Antibody variants against a Pasteurellaceae 8-oxo-dGTP diphosphatase

The target was 8-oxo-dGTP diphosphatase from Pasteurellaceae, an enzyme that hydrolyzes an oxidized nucleotide before it can enter DNA. The site consisted mostly of loops, mixing glutamates with hydrophobic side chains.

Target sequence: MDKKIIQVAAGIIRNEFGQIYLTQRLEGQDFAQSLEFPGGKVDAGETPEQALKRELEEEIGIVALNAELYERFQFEYPTKIISFFFYLVNEWIGEPFGREGQEGFWVEQHALDAGQFPPANAKLIHRLLNETHNFI

Starting antibody Fv: VH: EVQLVQSGAEVKKPGSSVKVSCKASGGIFSHSIISWVRQAPGQGLEWMGGILIIYDRTNYAQKFQGRVTITADESTSTAYMELSSLRSEDTAVYYCARLGGGGRPPGTISWGQGTLVTVSS VL: NFMLTQPHSVSESPGKTVTISCTRSSGNISRFAVYWYQQRPGSAPTTVIYRDKYRASGVPDRFSGSIDSSSNSASLTISGLKTEDEADYYCQSQGSDIIYRVFGGGTKLTVL

All structures and changes in binding described here came from prediction, not measurement. H: and L: mark the antibody's heavy and light chains, target residues have no prefix, and numbering is sequential along each chain. Each variant was compared with the working design, the best so far, which was initially the starting Fv.

Variant 1. H:I33M with H:R57S was predicted to bind worse. In CDR-H1, methionine rested against I93 as isoleucine had, while in CDR-H2 the short, neutral serine gave up arginine's salt bridge to E57. The lost charge pair seemed the likelier cause, although the edits were not tested separately.

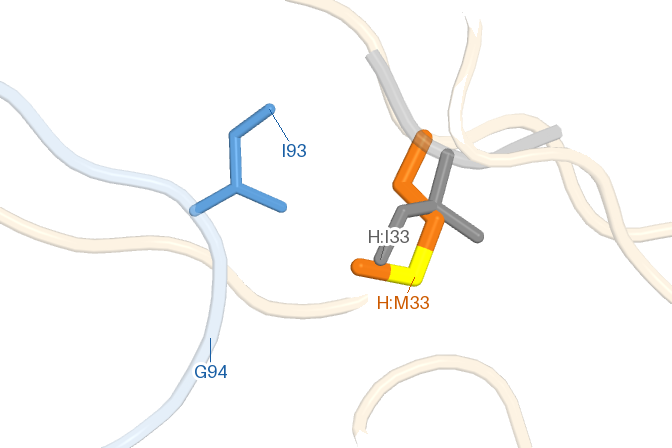
H:I33M near I93 and G94, with the old side chain gray, the new one orange and target residues blue. Here and below, any dashes link polar atoms that lie close in one sampled model; the description keeps to bonds found in a majority of the models.

Variant 2. L:Y35R made the modelled interaction much weaker. Tyrosine's hydrogen bond to E95 became a salt bridge, but L:R51 lost its own bridge to that glutamate. Crowding a second long, positive side chain around the same carboxylate may have cost more than the new pairing supplied.

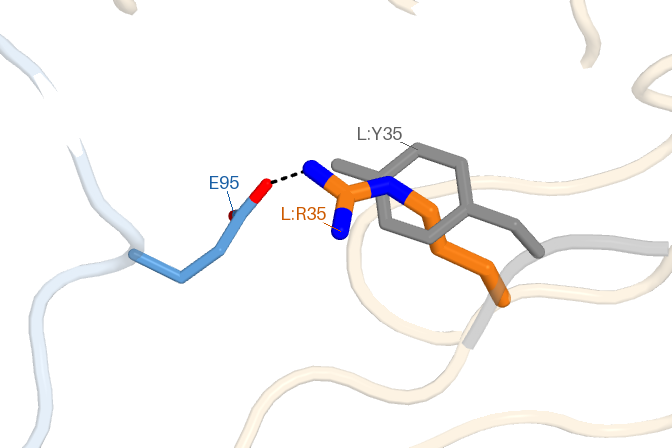
L:Y35R beside target E95.

Variant 3. L:Q94Y, in CDR-L3, was predicted to destabilize the complex greatly. Glutamine had only grazed G94 and E95. The bulkier ring may not have fitted, but the variant could not be placed reliably on the target, so no contacts could confirm this.

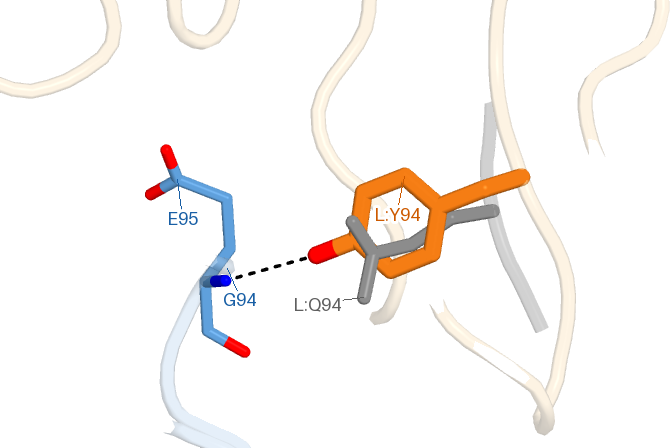
L:Q94Y with target G94 and E95.

Variant 4. The CDR-L2 edits L:R51K and L:Y54W were together predicted to be very harmful. Arginine had formed a salt bridge with E95, whereas lysine lay against E95 and paired with E16. Tryptophan kept tyrosine's contact with F17, and L:S96 lost its own. Neither edit could be blamed alone.

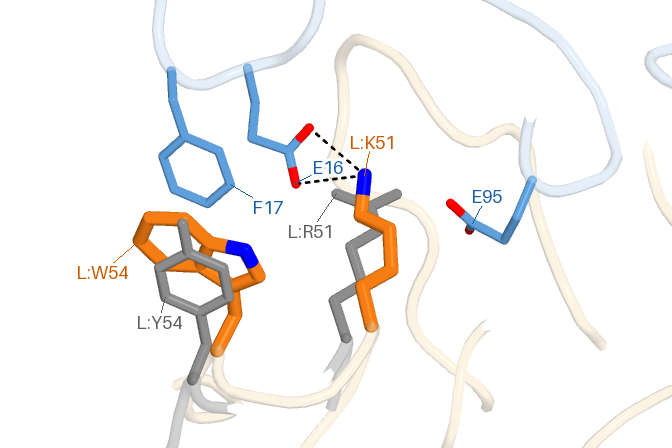
L:R51K and L:Y54W with target E16, F17 and E95.

Variant 5. With H:I54P and H:R104K, the modelled interaction got weaker. In CDR-H2, proline settled against L65 and I93, where isoleucine had merely brushed L65. In CDR-H3, lysine kept arginine's contact with E16 but lost those with N15 and I136, along with a backbone hydrogen bond to N90. These losses perhaps outweighed the gains, which included a backbone bond from H:G102 to W92.

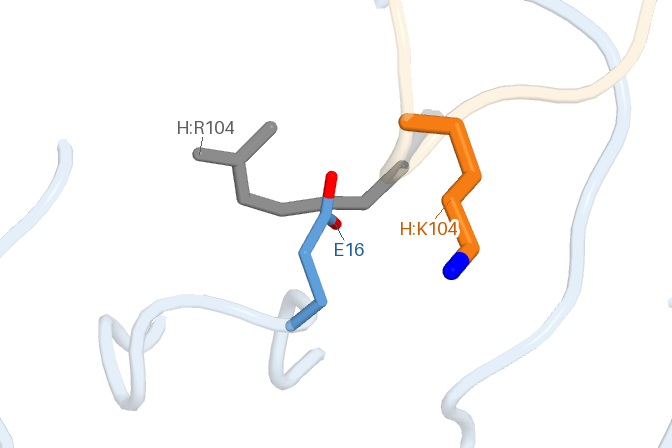
H:R104K near target E16, with the old binder superimposed on the new pose.

Variant 6. H:H31I combined with L:Y50S was predicted to bind far worse. The CDR-H1 histidine had rested on L65, and the framework tyrosine had lightly touched E16 and F17. The new binding arrangement was too uncertain to explain the drop, and the starting Fv remained the working design.

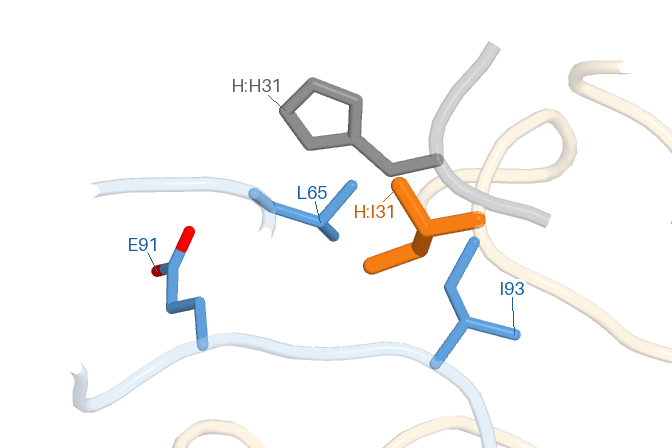
H:H31I with target L65, E91 and I93.

Variant 7. H:G101P was predicted to stabilize the complex and entered the working design. The CDR-H3 glycine had skimmed G94 and E95, while proline packed against L65 and E91. H:G102 gained a backbone hydrogen bond to W92, L:R31 bonded to the backbone of target G101, and H:I54 reached I93 as L:I98 left it. Proline plausibly helped by adding nonpolar surface and stiffening a glycine-rich loop.

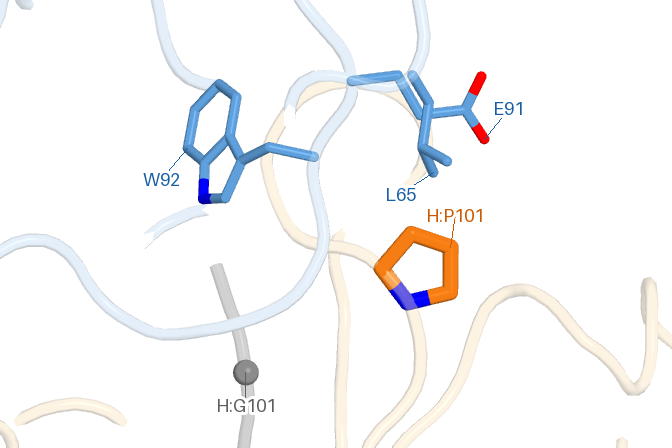
H:G101P near target L65, E91 and W92, with the old binder overlaid on the new pose.

Variant 8. L:Y35L was predicted to be harmless but no improvement, and was not kept. Leucine lost tyrosine's hydrogen bond and packing with E95. The salt bridges from L:R51 to E95 and L:R31 to E103 also disappeared, while L:R51 met F17. The lost contacts thus looked dispensable here, suggesting that variant 2 had suffered from the arginine it introduced.

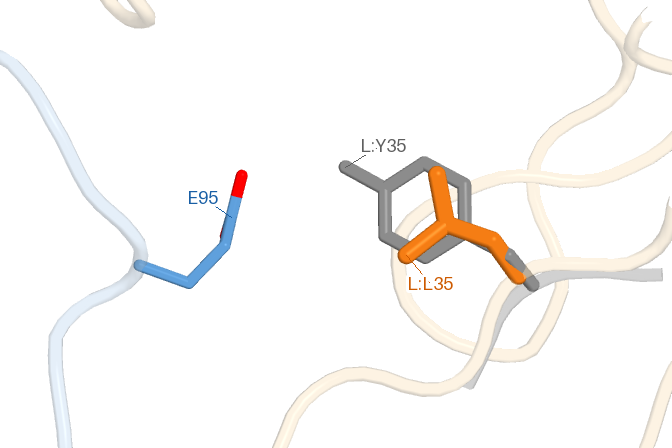
L:Y35L beside target E95.

Variant 9. L:F32L, in CDR-L1, left the modelled interaction about the same and was set aside. Leucine covered F97 as phenylalanine had, so a nonaromatic hydrophobic side chain apparently sufficed. Elsewhere, L:Q94 gained a hydrogen bond to the E95 backbone and H:I54 lost touch with I93.

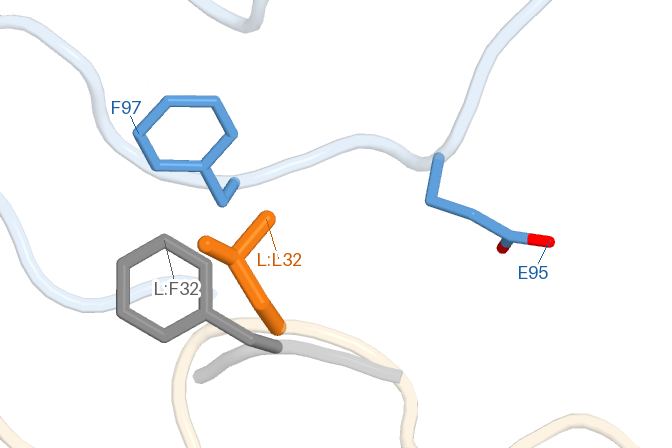
L:F32L with target E95 and F97.

Variant 10. L:N28K plus L:I98M was predicted to bind better, and both edits were carried forward. In CDR-L1, asparagine had made no lasting contact, but lysine formed a salt bridge with E103. L:R31 gave up that glutamate and moved its hydrogen bond from the backbone of target G101 to that of G98. In CDR-L3, the flexible methionine lay against G61, V63 and I93, where isoleucine had met I62 and G94. Either the new charge pair or the repacking could have been responsible.

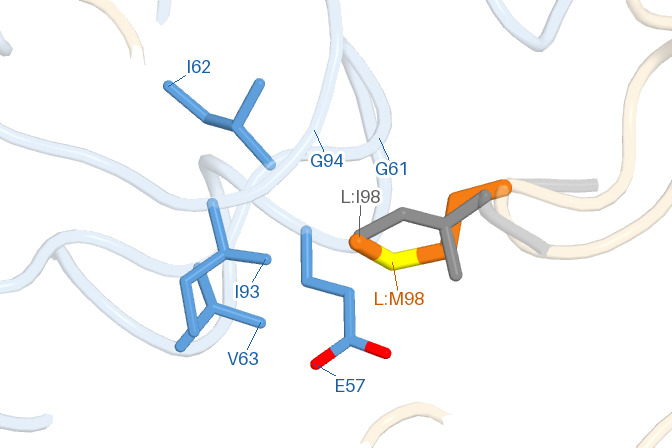
L:I98M among target E57, G61, I62, V63, I93 and G94.

Variant 11. H:P105S and L:S96N strengthened the modelled interaction, and both joined the working design. The CDR-H3 proline had lacked a stable contact, and its replacement only brushed E16. In CDR-L3, a backbone hydrogen bond with R99 gave way to glancing contacts with F97, G98 and R99. Some packing was lost elsewhere, but H:G103 gained a backbone bond to E16 and H:R104 settled against N90. The benefit may therefore have been indirect, perhaps through a loop freed to adjust.

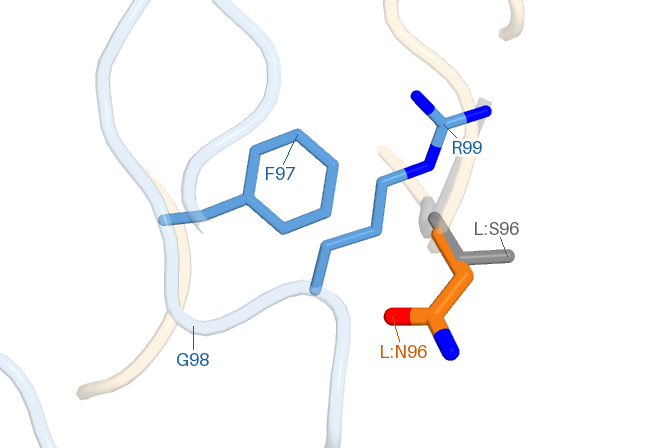
L:S96N alongside target F97, G98 and R99.

Variant 12. H:S32L with H:L99T was predicted to be harmful, and neither was kept. The CDR-H1 edit removed a faint contact with I93, and the shorter threonine in CDR-H3 lost leucine's packing against G94. H:L52 also left I93, although H:H31 reached it. Poorer coverage of this target loop was a possible cause.

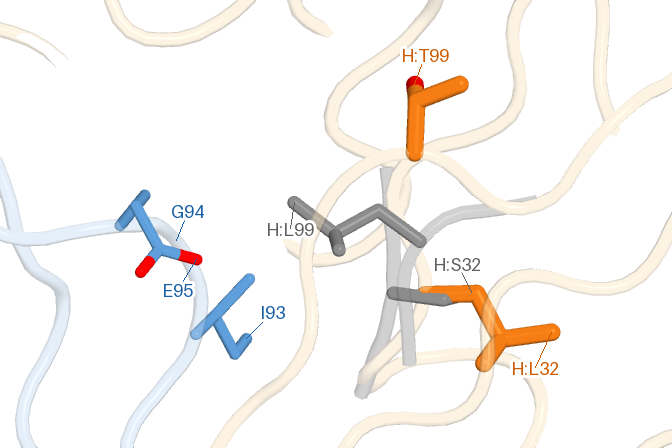
H:L99T and H:S32L with target I93, G94 and E95.

Variant 13. Predicted binding was essentially unchanged by H:I54M, so the working design stood. Methionine retained isoleucine's contact with I93 and extended to L65, while L:N96 packed against R99. The extra contact brought no evident benefit.

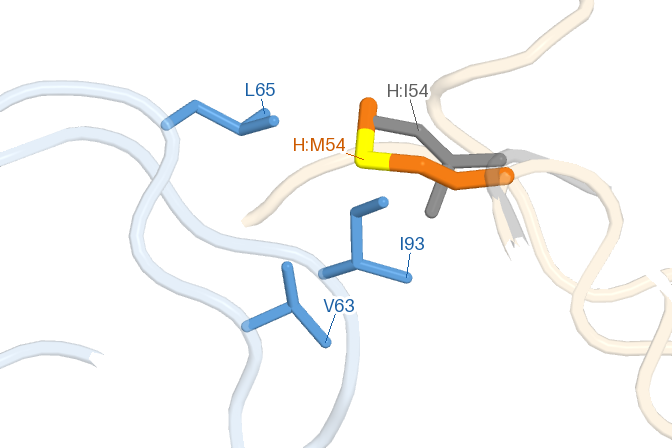
H:I54M near target V63, L65 and I93.

Variant 14. L:F32L together with L:Y35N was predicted to be neutral and was not adopted. Leucine again stood in for phenylalanine against F97, while asparagine lost tyrosine's hydrogen bond and packing with E95. This agreed with the tolerance seen in variants 8 and 9.

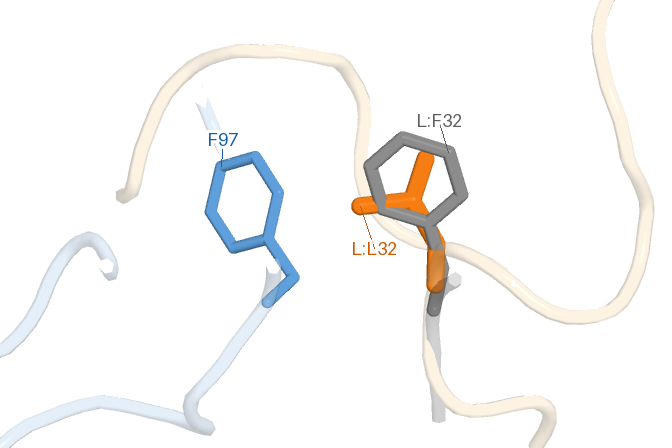
L:F32L beside target F97.

Variant 11 ranked highest in the series and was predicted to bind far better than the start. It carried H:G101P, H:P105S, L:N28K, L:S96N and L:I98M, and its interface was modelled with confidence.

Final Fv: VH: EVQLVQSGAEVKKPGSSVKVSCKASGGIFSHSIISWVRQAPGQGLEWMGGILIIYDRTNYAQKFQGRVTITADESTSTAYMELSSLRSEDTAVYYCARLGPGGRSPGTISWGQGTLVTVSS VL: NFMLTQPHSVSESPGKTVTISCTRSSGKISRFAVYWYQQRPGSAPTTVIYRDKYRASGVPDRFSGSIDSSSNSASLTISGLKTEDEADYYCQSQGNDMIYRVFGGGTKLTVL

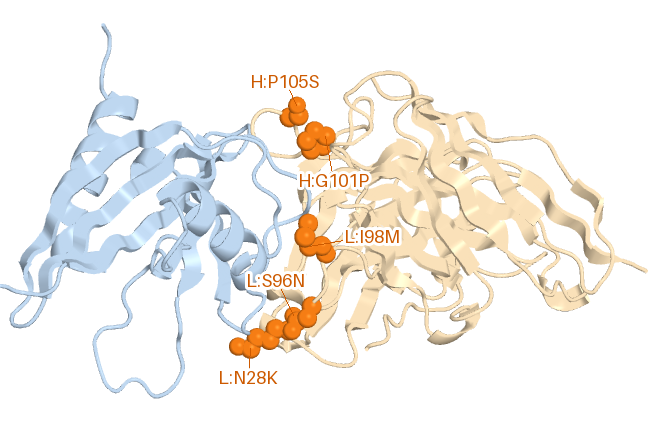
The final complex, with the target pale blue, the binder pale orange and side chains that differ from the start as orange spheres.

Overall, the predictions favored hydrophobic cover over V63, L65, I93 and G94, supplied by H:H31, H:I33, H:L52, H:I54, H:Y55, H:L99 and L:M98. Around it, they favored positive side chains facing glutamates: H:R57 at E57, H:R104 at E91, L:K28 at E103 and L:R51 at E16. CDR-H3 did best with proline at H:101, the only gain traced to a single edit, and with backbone hydrogen bonds to E16, N90 and W92. Phenylalanine or leucine served at L:32 against F97, isoleucine or methionine at H:54, and tyrosine, leucine or asparagine at L:35. The predictions argued against arginine at L:35 and tyrosine at L:94. Less certainly, because the edits came in pairs, they also disfavored replacing H:H31, H:R57, H:L99, H:R104, L:Y50, L:R51 or L:Y54.